User: The target is a DUF2190 domain-containing protein: MFTEQPGIVVNHKVTVAMSKGAFVNLAGDGVPMNVKGLGVVIADTSAGDAAPVVINGIAMVTSGGAIAVGDPVISDMMGRAVVQGAVDTKHIMGYALDAAAGSNNMIRIRLV

The starting antibody Fv, numbered sequentially along each chain, is: VH: QVQLQQSGTELKKPGASVKISCKATGYNILVYIIEWIKQRPGHGLEWIGEIQPFDDEDNYNENFKGKATFTANTSSNTVYMQLSSLTSEDSAVYYCARQRRMDRRDYWGQGTLVTVSA VL: DIVMTQSQKFMSTSVGDRVSVTCKASQNIYNQVAWYQEKPGQSPKTLIYSNPDESSGVPDRFTGSASGTDFTLTITNVQSEDLAEYFCQQLFSIPRTFGGGTKLEIK

Predicted complex (target, then binder):
């Protein structure tokens, strides 16, 4: 059984509806590409409500495309994990522990 | 609602500089990237770069390093792009944009026309 | 830099038709593409992200698809307000390059 192994979970108000497994930023919105976010929402949360957000440890994140084990990942515009394109290690959200063949797969990410 | 309001049309001579403003309302610029995009007639859209004010991180297209400089004033919720050493190649419409998030909203400024002529 | 090629500069169609705008990346971009619409006299706006099933706020008649490095924006039941220029953009690496654009003319 694969599950998240959160180290720290915080409550954070979201400004848009957020799905379980999405990256979220400090404003409670999606993380811009190539920007480091706050963490991963672990429960579906309505706009204006506080979401449980994993900020370190291992989180389950929805993939936004193909990912190989060990790939450095960033958020796409939809809060999904995608392979980092340009080398800019400051914005890496984590490293993939599982592969994804394409988008919309839940995979484990070791948050950094 | 979220709006990006850019400064007005600029007429400049070669060798001058120009500073274009992009004032955001309806959200805090600290937590979002603002992109700058150049549009010349017949050349389509060209990505200049991006600014993330929270981390004071800028990324530039190599073609615009030394030409474009991004700054931000968080108290006025405004980002700026300065273009230096203007030439006729810099005549264009310049957009600031905040990329669409989730299923939400497109936010582009109205564009700033810069004309460089001798 | 990754080159995004839109081979058709102009396309002409009629209301009610189906039209496909194509874009090719010079390398694998892991389906990290966006599509933009620029209507005459207006700023561009985002239509599609890499996963078109998650595109809300955009009419259902706009869909995106990908095959390797070939990307397609499909417009079904074309409407007169679809008169615009359409751009693809790769979001994989810096600089985040645009395609050259495709102008759609409605008869």
């Amino acid at each position: 059984m694969f599950t998240e192994q959160p180290g720290i979970v915080v409550n954070h108000k979201v400004t848009v509806a957020m799905s379980k497994g999405a990256f979220v930023n400090l404003a409670g919105d999606g993380v811009p590409m190539n920007v480091k976010g706050l963490g991963v929402v672990i429960a579906d949360t309505s706009a204006g409500d506080a979401a449980p957000v994993v900020i370190n440890g291992i989180a389950m994140v929805t993939s936004g495309g193909a990912i190989a084990v060990g790939d450095p990942v960033i958020s796409d515009m939809m809060g999904r994990a995608v392979v980092q394109g340009a080398v800019d290690t400051k914005h890496i959200m984590g490293y993939a522990l599982d592969a994804a063949a394409g988008s919309n797969n839940m995979i484990r990410i070791r948050l950094v | 609602q979220v709006q990006l309001q850019q400064s007005g049309t600029e007429l400049k001579k070669p060798g001058a500089s120009v500073k274009i403003s992009c004032k955001a309302t309806g959200y805090n610029i600290l937590v979002y990237i603002i992109e700058w995009i150049k549009q010349r007639p017949g050349h389509g859209l060209e990505w200049i770069g991006e600014i993330q004010p929270f981390d004071d991180e800028d990324n530039y297209n190599e073609n615009f390093k030394g030409k474009a400089t991004f700054t931000a004033n968080t108290s006025s919720n405004t980002v700026y792009m300065q273009l230096s050493s203007l030439t006729s190649e810099d005549s264009a419409v310049y957009y600031c944009a905040r990329q669409r998030r989730m299923d939400r909203r497109d936010y582009w400024g109205q564009g700033t026309l810069v004309t460089v002529s001798a | 830099d990754i080159v995004m090629t839109q081979s058709q500069k102009f396309m002409s169609t009629s209301v009610g038709d189906r039209v496909s705008v194509t874009c090719k990346a010079s390398q694998n971009i892991y389906n990290q593409v966006a599509w933009y619409q620029e209507k005459p006299g207006q700023s561009p706006k985002t239509l599609i992200y890499s996963n078109p099933d998650e595109s809300s706020g955009v009419p259902d008649r706009f869909t995106g698809s990908a095959s390797g490095t070939d990307f397609t924006l499909t417009i079904t039941n074309v409407q007169s307000e679809d008169l615009a220029e359409y751009f693809c953009q790769q979001l994989f690496s810096i600089p985040r390059t645009f395609g050259g654009g495709t102008k759609l003319e409605i008869k």

Reply: All the structures and binding outcomes here come from computation, not from measurement.

User: The first mutant is VL Q32->R. This CDR-L1 glutamine rests on target V82 and hydrogen-bonds to the backbone of target V83. Is complex formation favoured or disfavoured?

Reply: Disfavoured, in the prediction, so the starting design remains the reference. The mutant cannot be placed on the target with confidence. Arginine's charge or reach may suit this spot poorly, but no reliable contacts confirm that.

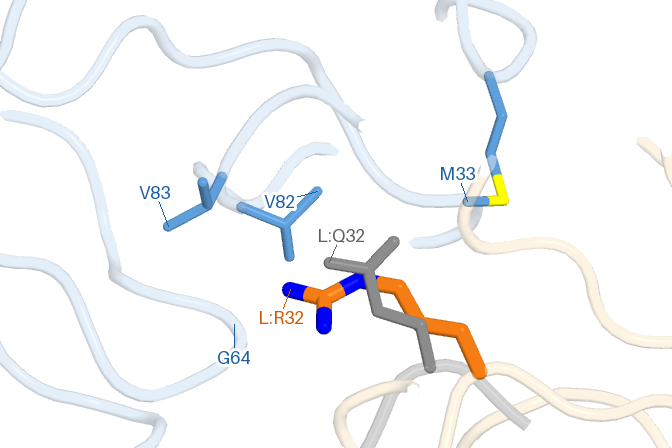
VL Q32->R is shown with the old side chain in gray, the new one in orange, and target M33, G64, V82 and V83 in blue. Here and below, any dashes link polar atoms that lie close in one sampled model; the description keeps to bonds found in a majority of the models.

User: VH V31, in CDR-H1, lies against target A27. Does VH V31->A compromise recognition?

Reply: No, predicted recognition is about the same, and the reference stays. Alanine only grazes target N25 and A27, which suggests that valine's extra packing contributes little here.

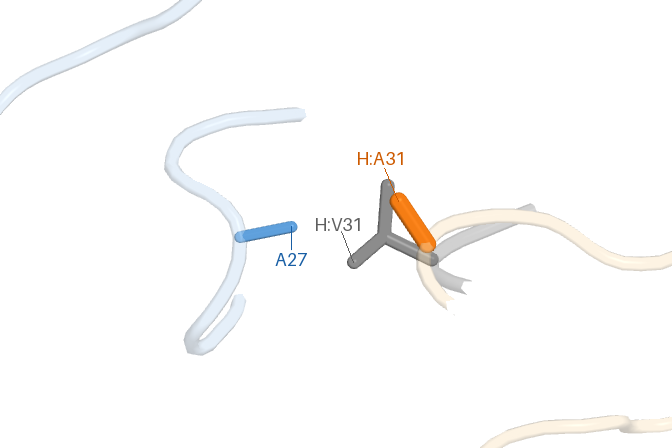
VH V31->A is shown beside target A27, with the old binder laid onto the new pose.

User: VH D103, in CDR-H3, makes no lasting target contact. Is binding worse or better with VH D103->I?

Reply: Modelled binding is worse, so aspartate stays. No dependable bound arrangement emerges, and the contacts do not explain the loss. Aspartate may help shape the loop.

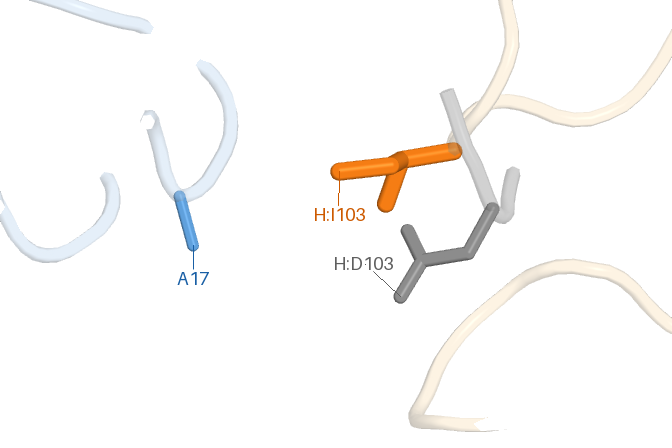
VH D103->I is shown with target A17.

User: In CDR-H2, VH Q52 grazes target V35 and VH F54 rests on target L26. In CDR-L3, VL F92 covers target Q84 and G85. Are VH Q52->Y, VH F54->L and VL F92->Y together tolerated without loss of affinity?

Reply: Yes, and predicted affinity even improves, so all three enter the reference. VH Y52 now packs against target V35, while VH L54 only brushes target L26 and VL Y92 lies on target G85. An aromatic ring against the hydrophobic valine is a plausible gain, but no edit can be credited alone.

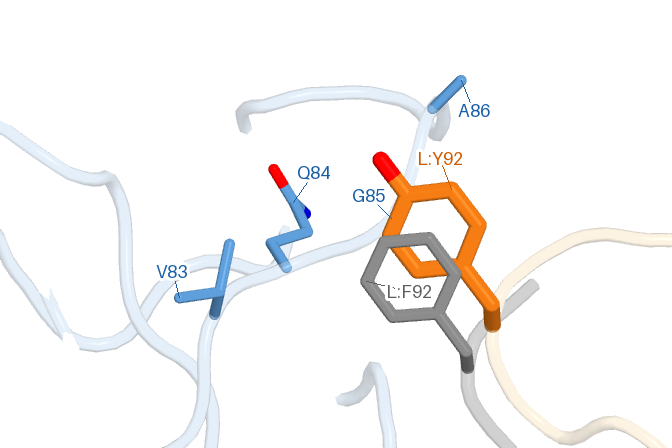
VL F92->Y is shown with target V83, Q84, G85 and A86.

User: VH M102 contacts target M18, G30 and M78, framework residue VL Y49 contacts target M77, and VL Y92 contacts target G85. True or false: a mutant with VH M102->P, VL Y49->L and VL Y92->F binds less tightly than the reference.

Reply: False; computed binding is roughly equal, and the edits are not kept. VL L49 and VL F92 hold the same partners, but VH P102 retains only target M78, and VH R101 stops packing against target D29. Those lost contacts may be dispensable, or the edits may offset one another.

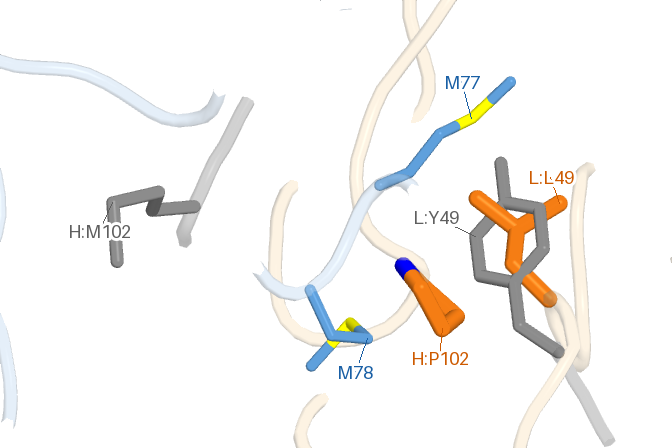
VH M102->P and VL Y49->L are shown with target M77 and M78, with the old binder laid onto the new pose.

User: VH I33 sits against target P32 and V35, VH R104 leans on target M78, and VL R96 skims target M33 and N34. My colleague thinks combining VH I33->Y, VH R104->M and VL R96->N weakens binding. Is that true?

Reply: Yes, predicted binding is far poorer, and the reference stands. The mutant has no reliable placement. Tyrosine might crowd the patch that isoleucine fits, and removing two arginines changes the charge, but these effects cannot be separated.

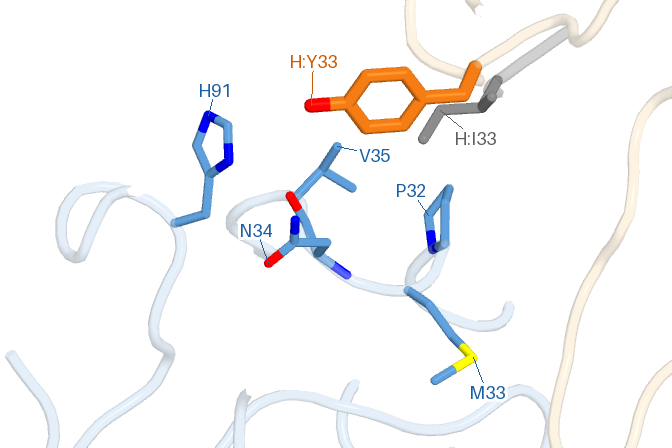
VH I33->Y is laid onto the earlier design's pose, beside target P32, M33, N34, V35 and H91.

User: VL L91, in CDR-L3, packs against target M33. Does VL L91->P favour or disfavour complex formation?

Reply: It is predicted to favour it, and joins the reference. Proline sits against target M77 instead. New hydrogen bonds link VL Y49 to the target M77 backbone and VL S50 to target R80, while VL Y92 takes over the bond to the target V83 backbone from VL Q32. Proline's rigid ring may set the loop so that surrounding residues meet the target better.

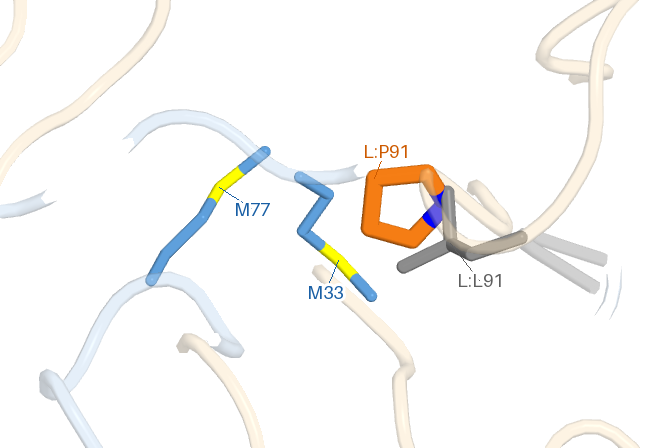
VL L91->P is shown with target M33 and M77.

User: VH Q99, in CDR-H3, rests on target M77. Is recognition compromised by VH Q99->Y?

Reply: Yes, modelled recognition suffers, so glutamine stays. Tyrosine meets target P32 instead, and the binder shifts. VH V31 gains contact with target L26, but VH R101 loses its packing with target D29 and its bond to the target G30 backbone, and VL Y49 loses its bond to target M77. The ring probably needs more room than this site offers.

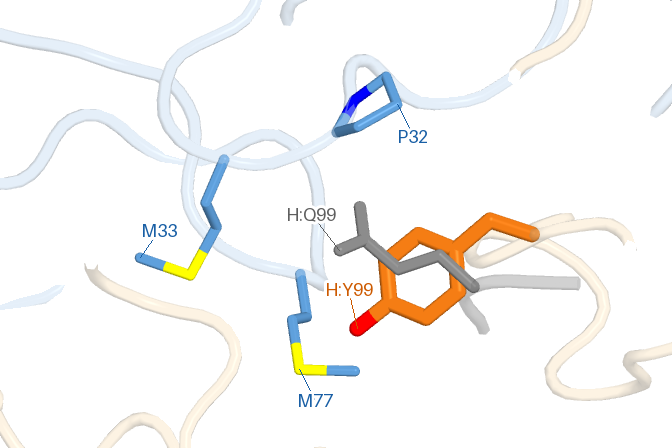
VH Q99->Y is shown with target P32, M33 and M77.

User: VH R101 lies along target D29, G30 and P32, hydrogen-bonding to that glycine's backbone. Is binding worse or better with VH R101->Q?

Reply: Better, by prediction, and this mutant becomes the reference. Glutamine keeps only target P32. However, VH Q99 now packs against target M33 and bonds to its backbone, and VH V31 reaches target L26. A shorter, neutral side chain may let its neighbours settle closer.

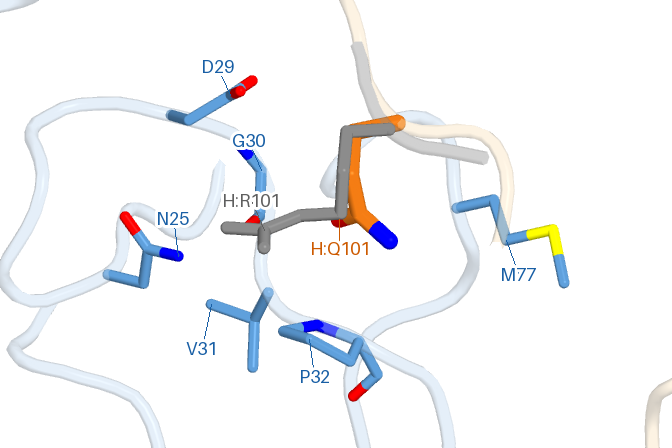
VH R101->Q is shown with target D29, G30, V31 and P32.

User: VH Q99 now touches target M33 and M77, and VH M102 touches target M18, G30 and M78. VL Q32 rests on target V82 and bonds to the target G64 backbone. Are VH Q99->Y, VH M102->Y and VL Q32->N tolerated without loss of affinity?

Reply: No, computed affinity falls, and none is kept. VH Y99 retains the backbone bond to target M33 but packs against target P32. VH Y102 adds target V16 and G79, while VL N32 trades both its partners for target M33. VL S50 loses its bond to target R80, and VL D53 leaves target M78. VH Q99->Y is a suspect, given its earlier result alone, but the others may contribute.

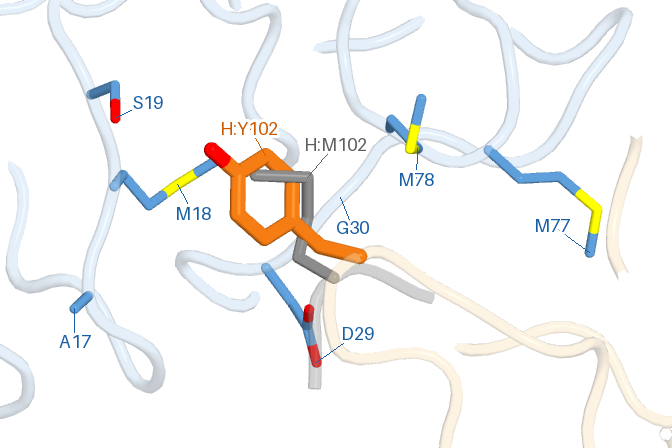
VH M102->Y is shown with target M18, G30, M77 and M78.

User: VL I94, in CDR-L3, has no consistent target partner. True or false: the VL I94->F mutant binds less tightly than the reference.

Reply: True, it is expected to bind less tightly, so isoleucine stays. Phenylalanine just brushes target N34. VL P91 gains target M33, but VH Q99 loses its packing there, and VH V31 loses both target L26 and its backbone bond to target N25. The ring seems to unsettle the VH contacts while adding little.

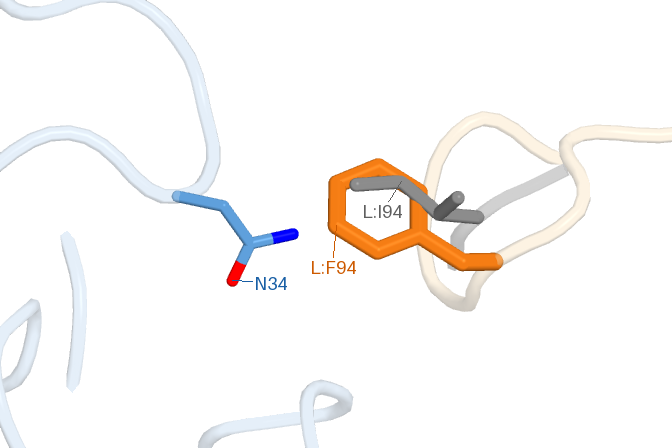
VL I94->F is shown with target N34.

User: VH Q101 rests on target P32. My colleague expects VH Q101->P to bind more poorly. What is your opinion?

Reply: The prediction agrees with your colleague, and glutamine stays. Proline touches target G30, V31, P32 and M77, and VL gains contacts with target M33 and M77. Yet the hydrogen bonds from VH V31 to target N25 and from VH Q99 to target M33 disappear. Constraining this backbone may cost more than the added packing returns.

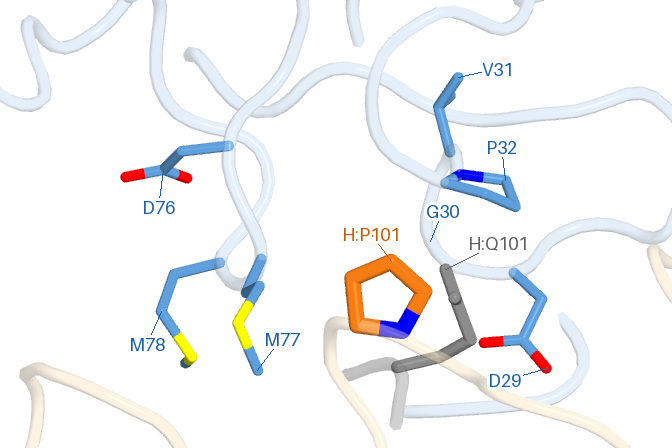
VH Q101->P is shown with target G30, V31, P32 and M77.

User: VH Q99 packs against target M33 and M77 and bonds to the former's backbone. Is complex formation favoured or disfavoured by VH Q99->E?

Reply: Disfavoured, as modelled, leaving the reference unchanged. Glutamate keeps that bond and touches target P32 and M77, but VL R96 loses its own bond to the target M33 backbone. The shape is nearly the same, so the likely cost is a negative charge among nonpolar side chains.

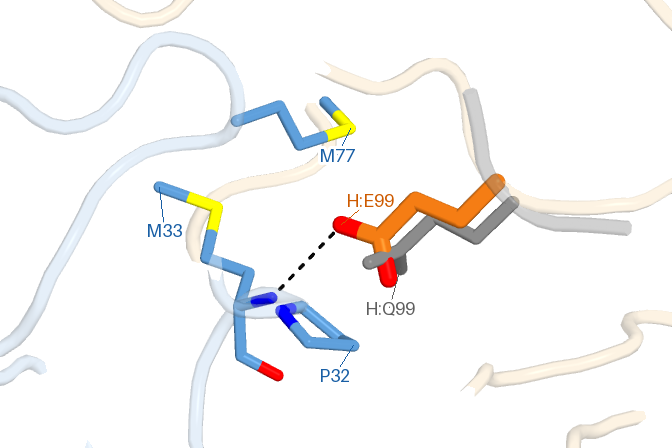
VH Q99->E is shown with target P32, M33 and M77.

User: VL Q32 contacts target V82 and bonds to the target G64 backbone. Does VL Q32->Y compromise recognition?

Reply: No, predicted recognition is essentially unaffected, and the reference stays. Tyrosine keeps both contacts, packs against target M33, D76 and M77, and hydrogen-bonds to that aspartate. Other contacts form elsewhere, but VH Q99 loses its hold on target M33, perhaps cancelling the gains. Since a large ring fits, bulk alone is unlikely to explain the arginine result.

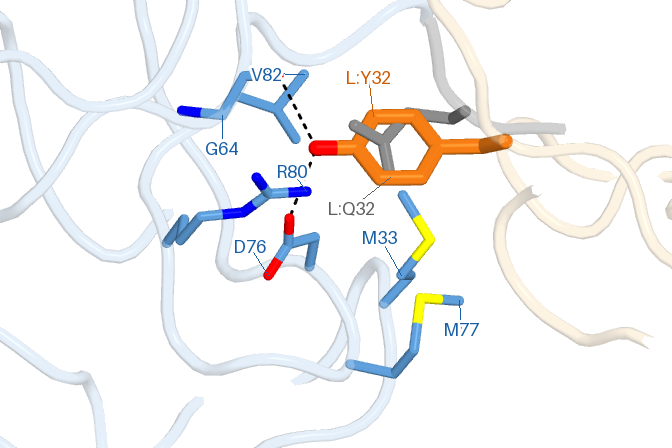
VL Q32->Y is shown with target M33, G64, D76, M77 and V82.

User: VH Q101 touches target P32, while VL S93 and VL I94 have no stable target contacts. Is binding worse or better with VH Q101->P, VL S93->N and VL I94->F?

Reply: Computed binding is worse, so none carries forward. VH P101 meets target M77, VL N93 meets target G85 and A86, and VL F94 meets target N34. Packing against target M33 passes from VH Q99 to VL P91, and VL S50 loses its bond to target R80. The asparagine apparently cannot rescue two edits that each fare poorly alone.

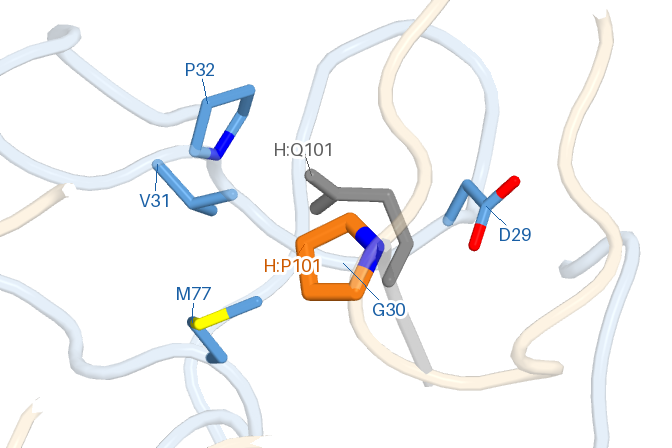
VH Q101->P is shown with target D29, G30, V31, P32 and M77.

User: VH R100 grazes target M77, and VL Y30 rests on target V83. VL Y92 packs against target M33 and G85 and hydrogen-bonds with target N34 and V83. Are VH R100->H, VL Y30->S and VL Y92->I tolerated without loss of affinity?

Reply: Yes, with predicted affinity about unchanged, so the reference remains. VH H100 packs against target M77, VL S30 only skims target G64 and A66, and VL I92 lies on target M33 and V82. VL P91 also gains target M33. The new packing may balance what the tyrosines provide.

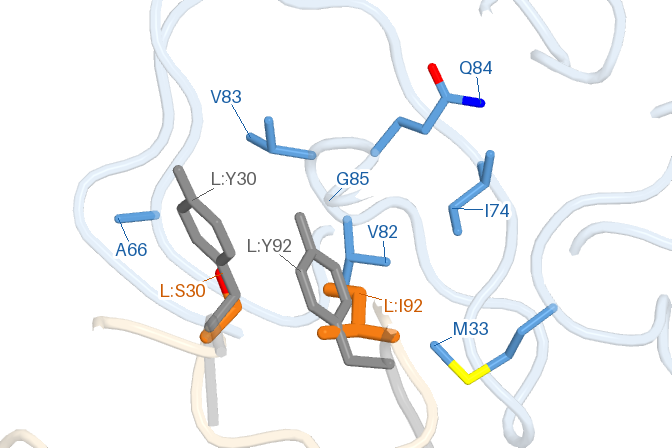
VL Y92->I and VL Y30->S are shown with target M33, A66, V82, V83 and G85.

User: VH L54 makes only glancing contact with target L26. True or false: VH L54->I loosens binding relative to the reference.

Reply: True, according to the prediction, and leucine stays. Isoleucine has no persistent target contact, and both VH Q99 and VL Y92 lose their packing against target M33. Branching nearer the backbone may alter the loop, though so small a local contact does not readily explain the result.

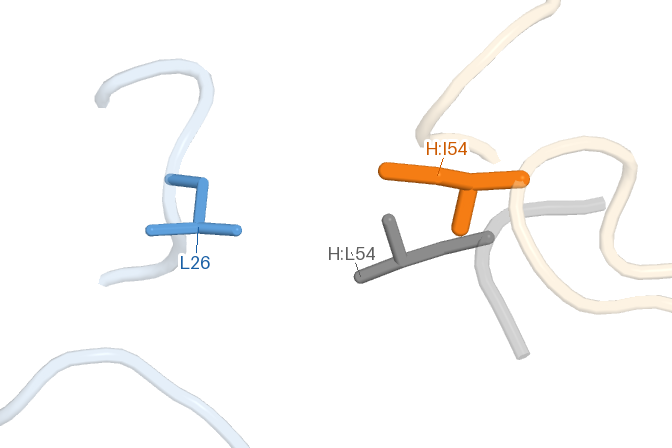
VH L54->I is shown with target L26.

User: VH Y32 lies on target A27 and D29 and hydrogen-bonds to the latter. VH D55 grazes target H91, and VH R100 grazes target M77. Is my colleague correct that VH Y32->V, VH D55->S and VH R100->K together weaken binding?

Reply: Yes, modelled binding is weaker, and the edits are dropped. VH V32 and VH S55 have no lasting target contacts, and VH K100 only brushes target M77 and M78. VH V31 trades target N25 and L26 for target D29, while VH Y52 gains target N25 and P32. Losing the tyrosine's ring and hydroxyl is a plausible cause, but that edit is not isolated.

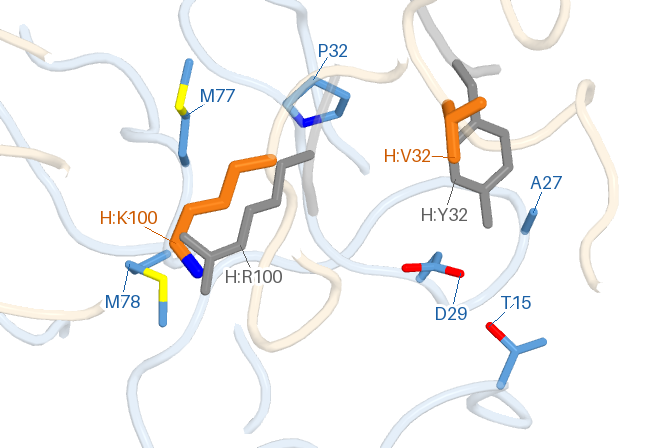
VH Y32->V and VH R100->K are shown with target A27, D29, M77 and M78.

User: Which design is best overall?

Reply: It carries VH Q52->Y, VH F54->L, VH R101->Q, VL L91->P and VL F92->Y. Its interface is confidently modelled, and it is predicted to bind far better than the start.

Its sequence is: VH: QVQLQQSGTELKKPGASVKISCKATGYNILVYIIEWIKQRPGHGLEWIGEIYPLDDEDNYNENFKGKATFTANTSSNTVYMQLSSLTSEDSAVYYCARQRQMDRRDYWGQGTLVTVSA VL: DIVMTQSQKFMSTSVGDRVSVTCKASQNIYNQVAWYQEKPGQSPKTLIYSNPDESSGVPDRFTGSASGTDFTLTITNVQSEDLAEYFCQQPYSIPRTFGGGTKLEIK

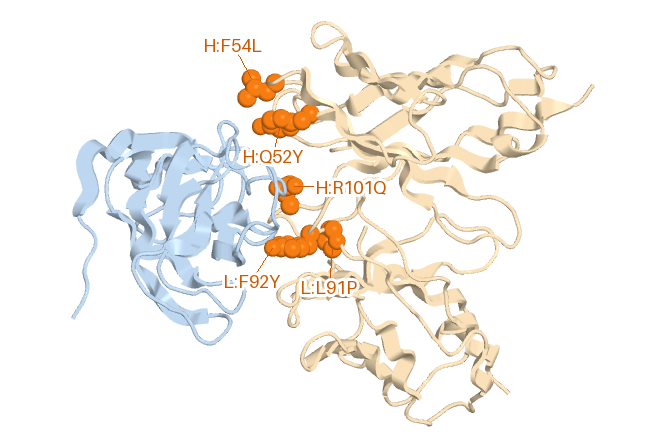
The final complex is shown with the target in pale blue, the binder in pale orange, and side chains that differ from the start as orange spheres.

User: What does this target want from a binder?

Reply: The predictions favour close packing around target P32, M33, M77 and M78, secured by backbone hydrogen bonds. They prefer neutral glutamine at VH 99 and VH 101, and proline at VL 91, which accompanies bonds from VL Y49 to target M77 and VL S50 to target R80.

Around that centre, the favoured design places hydrophobic VH I33 and aromatic VH Y52 on target V35, and bonds VH Y32 to target D29, though the evidence for each comes from combined edits. VL 32 accepts glutamine or tyrosine, both neutral and able to bond to target G64. VH 102, VL 30 and VL 92 appear more permissive.

The predictions argue against tyrosine or glutamate at VH 99, proline at VH 101 and arginine at VL 32. Positions with little contact matter too: isoleucine at VH 54 or VH 103 and phenylalanine at VL 94 are all disfavoured. Added contacts bring no predicted gain when they loosen VH Q99's hold on target M33.